Nanobody variants against a Treponema anti-sigma factor antagonist

The target was the anti-sigma factor antagonist from Treponema, possibly a single domain of it: MTITENKSSNSLELVISGRLDTGTAPELEAKLKQIDKDTQTLYLNLQNIQYISSAGLRVVLLAHKLMLPTGGKMIIRSPSAFTKQVLEATGMDSILTVE

The starting binder was a nanobody, numbered sequentially like the target: QVQLVESGGGLVQAGGSLRLSCAVSGRTFGIKVMGWFRQAPGKEREFVATIYLARDITLYADSVKGRFTISRDTAKNMVFLQMNSLKIEDTALYYCAVSVDPLGLLDPSGGPDDYWGQGTQVTVSS

Co-folded model of the target and the binder:
């Protein structure tokens, strides 16, 4: 799994590639806990995600929760057809914002 | 607490078909997802197909879409994988798995709420 950061004045995009599962989720979690408190919009770009497990989805939910107290938001970008179906199957499409 | 037994593997010529079966027994209460993963020699375990029980939603890896069909028999606690138009690249050890994790997504790296069978070998020859 790789994570690429694209930062602008008040937003951060994390481009995540590979598998997001028990073995890789901690790396993303550590990145999320280091996000600048001034960030107003967090984008998770999932274009290159091949698979996501429950452990991986919990870290995506953590990203959503981390943005709430600051009045910011987390937006999922470019999920594959597979990832969209995962969000629907788990009910997360009613909670998370997808572009 | 959950036991899974795969069957139906074997040797088959390219272009042929096989049907894998997985019998699930023990404490089956709370299973959210059933599915199939596979592992070729020297490779990581990879996703093949899952069925999410709450909404009966099926998902497939791109490499098998249109060729494989996952199904289940609720009364017998069985899950099946119909494999058509088999390719040499489909050669692998096929694992059945289930999860009681509330989010219901299997973890190929191993999750505490996931249960795995020992696998059944599928070998596709030219």
């Amino acid at each position: 799994m790789t994570i690429t950061e694209n930062k602008s004045s008040n937003s951060l995009e994390l481009v995540i590639s590979g598998r997001l599962d028990t073995g890789t989720a901690p790396e993303l979690e550590a990145k999320l806990k280091q996000i600048d408190k001034d960030t107003q919009t967090l984008y998770l770009n999932l274009q290159n995600i091949q698979y996501i497990s429950s452990a991986g989805l919990r870290v995506v939910l953590l990203a959503h929760k981390l943005m709430l107290p600051t009045g910011g938001k987390m937006i999922i970008r470019s999920p594959s057809a597979f990832t969209k179906q995962v969000l629907e199957a788990t009910g997360m499409d009613s909670i998370l914002t997808v572009e | 607490q959950v036991q899974l037994v795969e069957s139906g593997g074997g040797l088959v010529q390219a272009g042929g078909s096989l049907r894998l079966s997985c019998a699930v027994s023990g404490r089956t209460f709370g299973i959210k997802v059933m599915g199939w993963f596979r592992q070729a020699p020297g490779k990581e375990r990879e996703f093949v197909a899952t069925i999410y029980l709450a909404r009966d939603i099926t998902l497939y890896a791109d490499s098998v879409k249109g060729r494989f069909t996952i199904s289940r028999d609720t009364a017998k606690n069985m899950v099946f994988l119909q494999m058509n138009s088999l390719k040499i690249e489909d050669t692998a050890l096929y694992y059945c798995a289930v999860s009681v994790d509330p989010l219901g997504l299997l973890d190929p790296s191993g999750g505490p709420d996931d249960y795995w069978g020992q696998g059944t070998q599928v070998t596709v020859s030219s």

All structures and effects on binding were predicted by computer, and none was measured.

The first variant was D101S+D107T+S109R, in the binder's CDR3 loop. D101 had formed a salt bridge with target R58 and a hydrogen bond with S54, D107 had hydrogen-bonded to target T22 and S53, and S109 to target R19 and D21. Relative to the starting design, the combination was predicted to strongly disfavor complex formation. No reliable bound structure emerged. The loss of several polar contacts may have been responsible, but no single substitution could be blamed. The starting design remained the reference, meaning the best design so far, from which each variant was made.

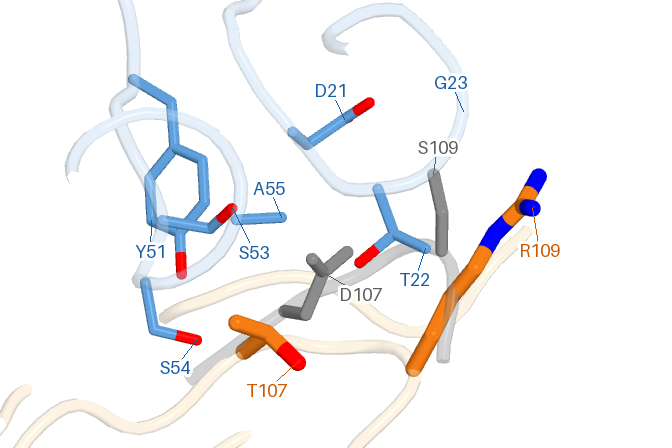
D107T and S109R are shown near target D21, T22 and S53, with old side chains gray, new ones orange and target residues blue. The close-ups each come from a single predicted structure, whose polar contacts are dashed; the text follows the consensus of the predictions, so the two can differ.

In I57V+L59Y+L105M, binder I57 had rested against target A89, L59 against target F82, Q85 and V86, and L105 against target S53, S54, L57, V86 and T90. The predicted effect on binding, judged against the reference, was a reduction. V57 made no lasting contact, Y59 added a hydrogen bond to the target Q85 backbone, and M105 reached target Y51 but left L57 and T90. Lost hydrophobic packing may have outweighed the additions.

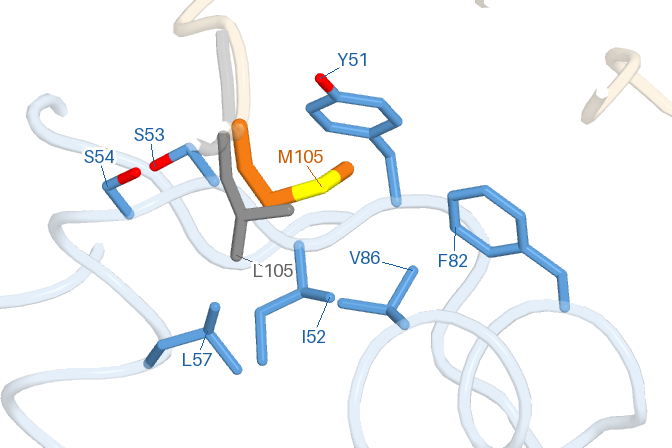
L105M is shown with target Y51, S54, L57 and V86.

I57L+D101N+L105R changed the binder's contact with target A89, its salt bridge to target R58, and the leucine lying against target S54 and V86. For this variant, the predicted affinity improved, and it became the reference. Binder L57 still touched target A89, while N101 kept the hydrogen bond to target S54 without the salt bridge. R105 lost target L57 but reached Y51 and hydrogen-bonded to the I52 backbone. A long side chain with a polar tip plausibly suited that spot, although the three contributions could not be separated.

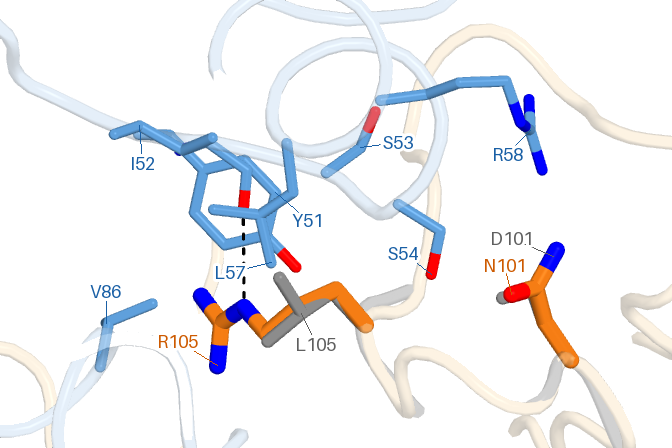
L105R and D101N are shown with target I52, S54 and R58.

L103D replaced a CDR3 leucine that had packed against S54, L57 and R58 on a target helix. Relative to the reference, it was predicted to strongly disfavor complex formation. The binder could no longer be placed with confidence. Even with target R58 nearby, aspartate probably could not replace the nonpolar cover that leucine gave target L57.

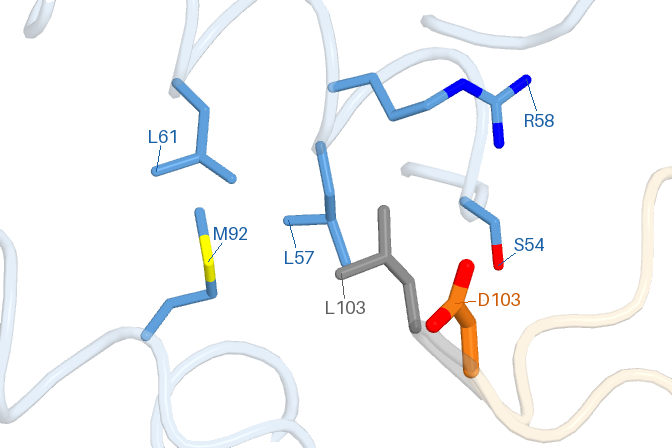
L103D is shown with target S54, L57 and R58.

L103P exchanged the same leucine, which lay against target S54, L57 and R58, for proline. The computed effect on binding was a large reduction, and the bound arrangement was uncertain. Proline is nonpolar but short and restricts the backbone, so both results at this position suggested a need for leucine's hydrophobic reach.

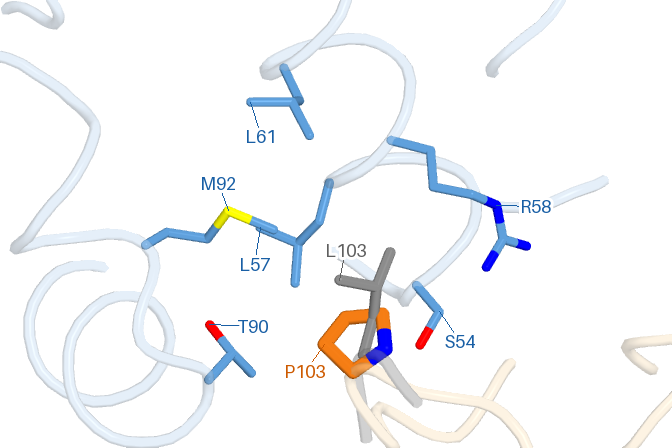
L103P is shown with target L57, R58, L61 and M92.

R105I removed the binder arginine that had touched target Y51, S53, S54, V86 and T90 and bonded to the I52 backbone. For this variant, the predicted affinity declined sharply, with no dependable structure to inspect. Isoleucine has no polar tip, but neither did the starting leucine, so branching next to the backbone may also have fitted poorly.

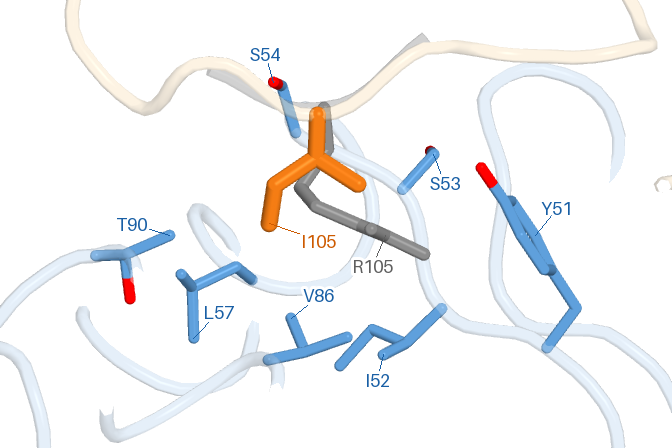
R105I is shown with target Y51, I52 and V86.

N101Y+R105Q+S109Y altered three CDR3 residues that had hydrogen-bonded to target S54, the I52 backbone and D21, respectively. Relative to the reference, the set appeared in the prediction to strongly disfavor complex formation. Q105 bonded to target Y51 and the I52 backbone, but Y101 found no stable partner and Y109 only grazed target R19 and D21. Binder L103 also lost target R58, and L59 lost target V86. The bulky tyrosines may have been poor replacements for small polar residues.

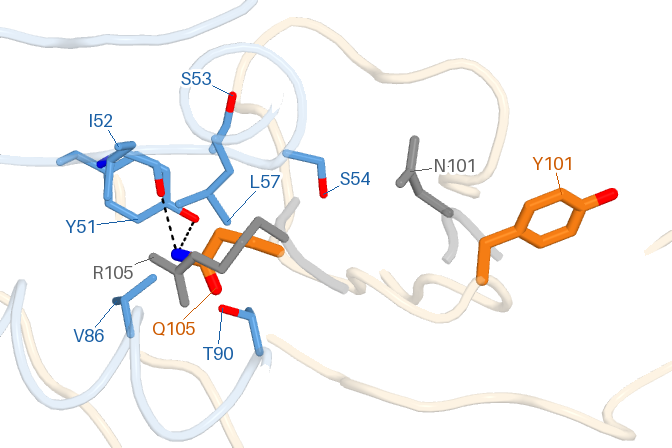
R105Q and N101Y are shown with target Y51, I52 and S54.

N101D restored the original aspartate in place of an asparagine that had touched and hydrogen-bonded to target S54. The predicted effect on binding was about neutral, and the reference kept N101. The salt bridge to target R58 returned, perhaps offset by the cost of taking a charge out of water. This suggested that the earlier gain had come from I57L, L105R or both.

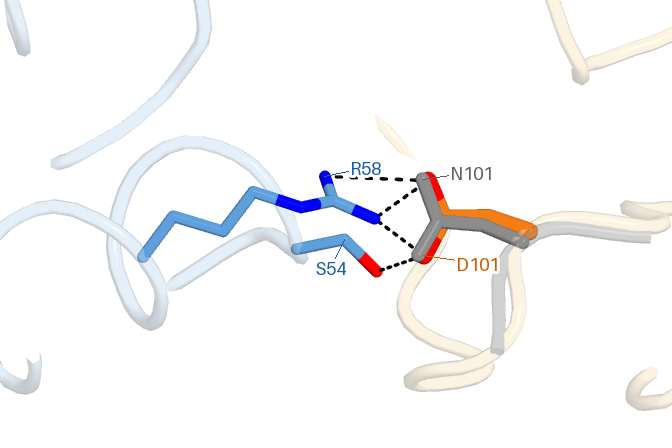
N101D is shown with target S54 and R58.

In R105S+L106V+P108Q, binder R105 had contacted the target stretch from Y51 to S54 as well as V86 and T90, the L106 backbone had bonded to target Y51, and P108 had leaned on target R19 and Y51. For this variant, the expected affinity declined steeply. The complex was too uncertain to assign contacts. Shortening residue 105 and removing a stiffening proline could each have unsettled the loop.

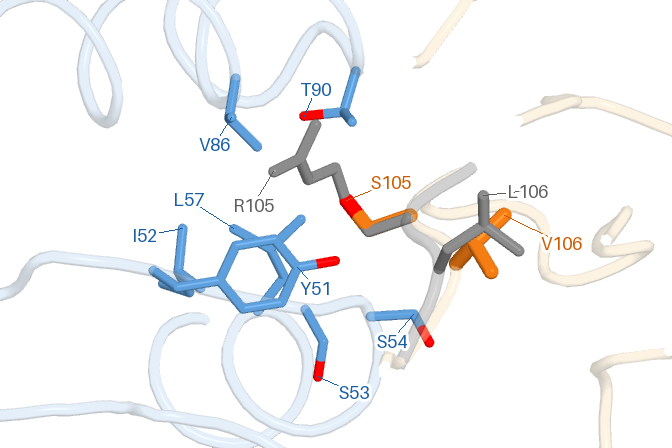
R105S and L106V are shown with target Y51, I52 and S53.

R105Q alone replaced the arginine that had bonded to the target I52 backbone and lain against Y51, S53, S54, V86 and T90. Relative to the reference, it was predicted to favor complex formation, and it was carried forward. Q105 kept the bond to target I52, added one to Y51, and still packed against Y51, S53 and V86. Its backbone paired with that of target S54, and the binder G104 backbone gained a bond to S54 too. A neutral amide both donates and accepts hydrogen bonds, which probably suited these partners. The result also pointed to one or both tyrosines as the problem in N101Y+R105Q+S109Y.

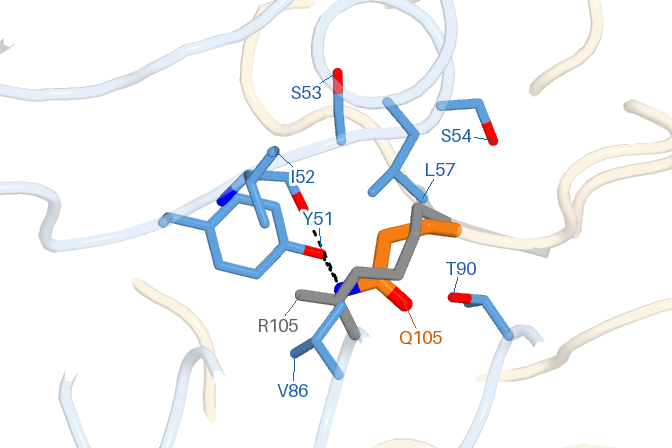
R105Q is shown with target Y51, I52, S54 and V86.

In L59V+Q105E+S109R, binder L59 had touched target F82 and Q85, Q105 had bonded to target Y51, I52 and S54, and S109 to target D21. The modelled effect on binding, judged against the new reference, was a large reduction. V59 kept both contacts and R109 formed a salt bridge with target D21, but E105 lost the bond to target I52 and G104 lost its bond to target S54. Glutamate cannot donate a hydrogen bond to a backbone carbonyl, which may explain part of the drop.

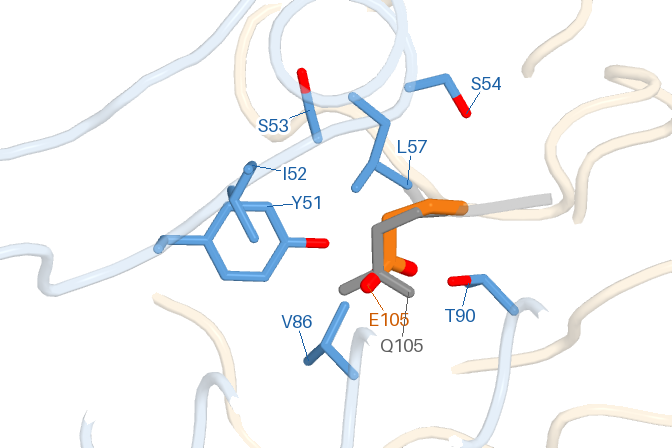
Q105E is shown with target Y51, I52 and S54.

D107Y replaced a binder aspartate that had hydrogen-bonded to target T22 and S53 while sitting near the negative charge of D21. For this variant, the predicted affinity declined greatly, and no trustworthy placement was found. The compact hydrogen-bond network was probably worth more than relief from charge repulsion, and the ring may have been too large.

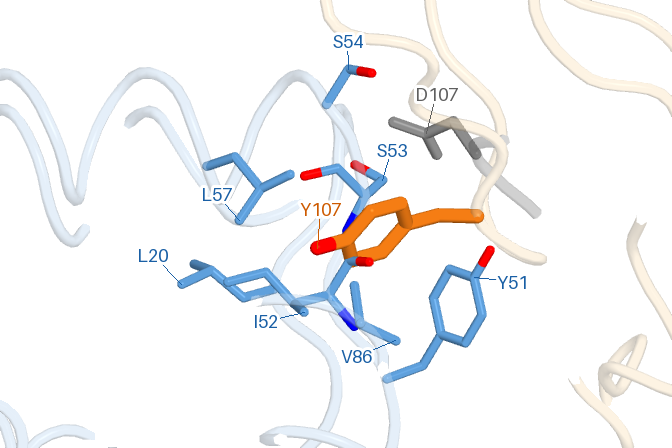
D107Y is shown near target Y51, I52 and S53, with the variant overlaid on the earlier design's pose.

G104S+Q105E+S109G changed a binder glycine whose backbone had bonded to target S54, the glutamine bonded to target Y51 and I52, and the serine bonded to target D21. Relative to the reference, these substitutions were computed to strongly disfavor complex formation. The binding geometry was left unresolved. Loss of side-chain hydrogen-bond donors and altered loop flexibility were both possible causes.

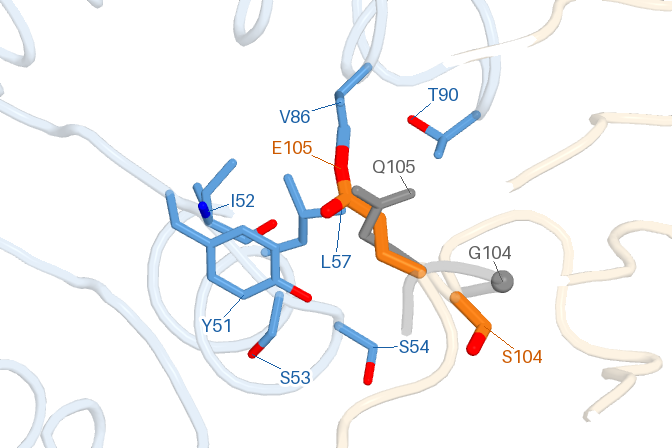
Q105E and G104S are shown with target Y51, I52 and S54.

Q105S shortened the residue that had packed against target Y51, S53 and V86 and bonded to Y51, I52 and S54. The predicted effect on binding was a large reduction. S105 kept the bonds to target I52 and S54 but no longer reached Y51 or V86. Polarity alone therefore seemed insufficient without the length to span the site.

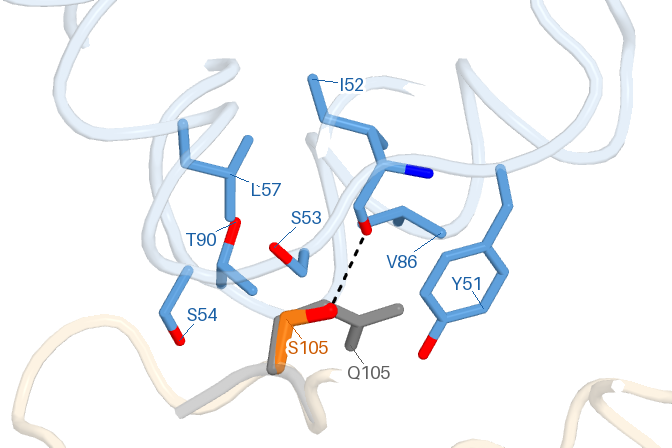
Q105S is shown with target Y51, I52, S53 and V86.

In Y52N+L106F+S109R, binder Y52 in CDR2 had touched target A89, the L106 backbone had bonded to target Y51, and S109 to target D21. For this variant, the computed affinity declined sharply. The nanobody shifted, bringing N52 against target Q85 and R109 close to the like-charged target R19, while F106 only brushed target Y51. Framework residues E44 and R45 lost target R19, and F47 lost target Y51. Losing these anchors probably mattered, though the shift could not be traced to one substitution.

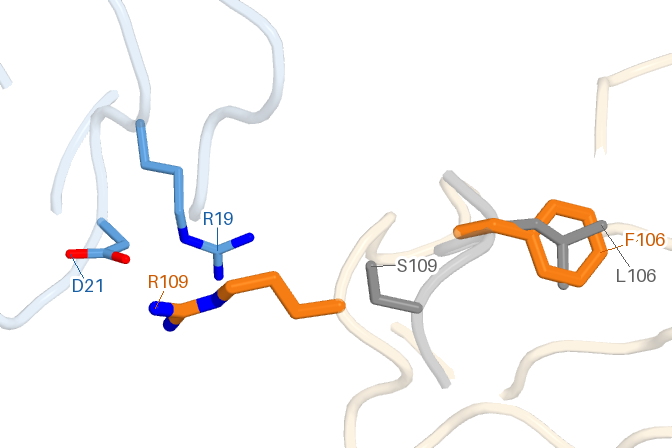
S109R and L106F are shown with target R19 and D21, with the reference binder overlaid on the variant's pose.

L106I changed a binder residue whose contact had been a backbone hydrogen bond to target Y51. Relative to the reference, it was predicted to disfavor complex formation. I106 kept that bond, so the contacts did not explain the result. Branching near the backbone may have changed the loop's preferred shape.

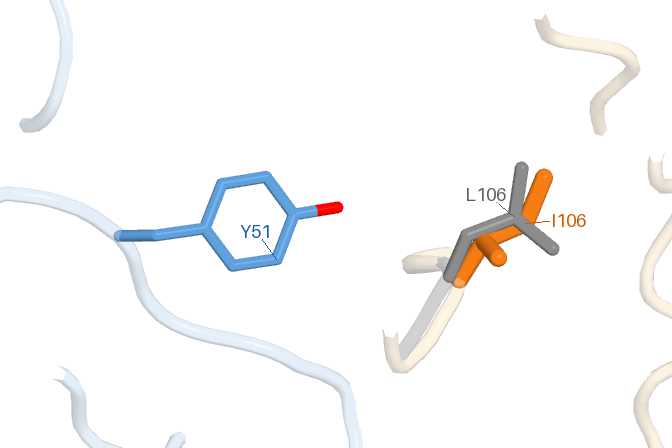
L106I is shown with target Y51.

In N101D+Q105T+S109N, binder N101 had touched target S54, Q105 had reached target Y51, I52 and V86, and S109 had bonded to target D21. The expected effect on binding was a large reduction. D101 regained the salt bridge to target R58 and N109 kept the bond to target D21. T105, however, lost target Y51, I52 and V86, and G104 lost its bond to target S54. Since N101D had been about neutral earlier, the short, branched threonine was the likeliest cause, although it was not tested alone.

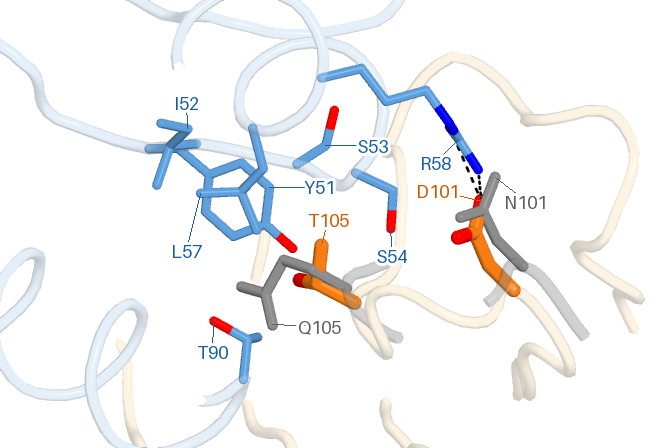
Q105T and N101D are shown with target Y51, S54 and R58.

N101D+Q105T+S109E altered the same contacts with target S54, Y51, I52 and V86, this time with glutamate replacing the serine bonded to target D21. For this variant, the predicted affinity declined greatly. E109 formed a salt bridge with target R19 but lay near the like charge of D21. D101 paired with target R58, while T105 touched only target S53 and S54. The added salt bridges apparently did not make up for the lost glutamine contacts and possible repulsion.

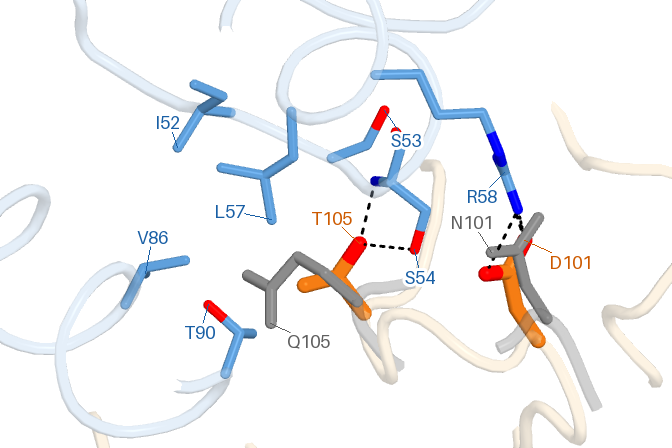
Q105T and N101D are shown with target S53, S54 and R58.

The best design overall carried I57L+D101N+L105Q relative to the start. It was predicted to bind far better than the starting nanobody, with a confidently modelled interface.

Its sequence was: QVQLVESGGGLVQAGGSLRLSCAVSGRTFGIKVMGWFRQAPGKEREFVATIYLARDLTLYADSVKGRFTISRDTAKNMVFLQMNSLKIEDTALYYCAVSVNPLGQLDPSGGPDDYWGQGTQVTVSS

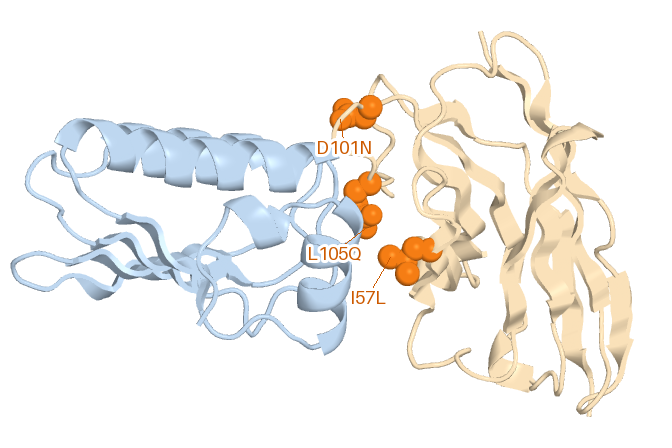
The final complex is shown with the target pale blue, the binder pale orange and the side chains that differ from the start as orange spheres.

The predictions favored a binder whose CDR3 lay along target Y51 to S54 and hydrogen-bonded to it through both backbone and side chains. At binder position 105, glutamine did best, apparently because it was long enough to reach target Y51 and V86 and could bond to the I52 backbone. Arginine was a workable alternative, whereas serine, isoleucine and every combination containing threonine or glutamate fared far worse. The predictions also favored leucine at 103 against target L57 and R58, aspartate at 107 for target T22 and S53, and leucine over isoleucine at 106. Position 101 accepted asparagine or aspartate. Binder G104, P108 and S109 seemed best retained, though they were changed only in combinations.

Around that loop, the favored design kept framework F37 and F47 against target Y51, and E44 and R45 bonded to target R19. The hydrophobic side chains of binder Y52, L57 and L59 covered the target helix bearing F82, Q85 and A89. The predictions argued against aspartate or proline at binder 103, bulky rings in place of the small polar CDR3 residues, and salt bridges gained at the expense of close packing and hydrogen bonds around target Y51 to S54.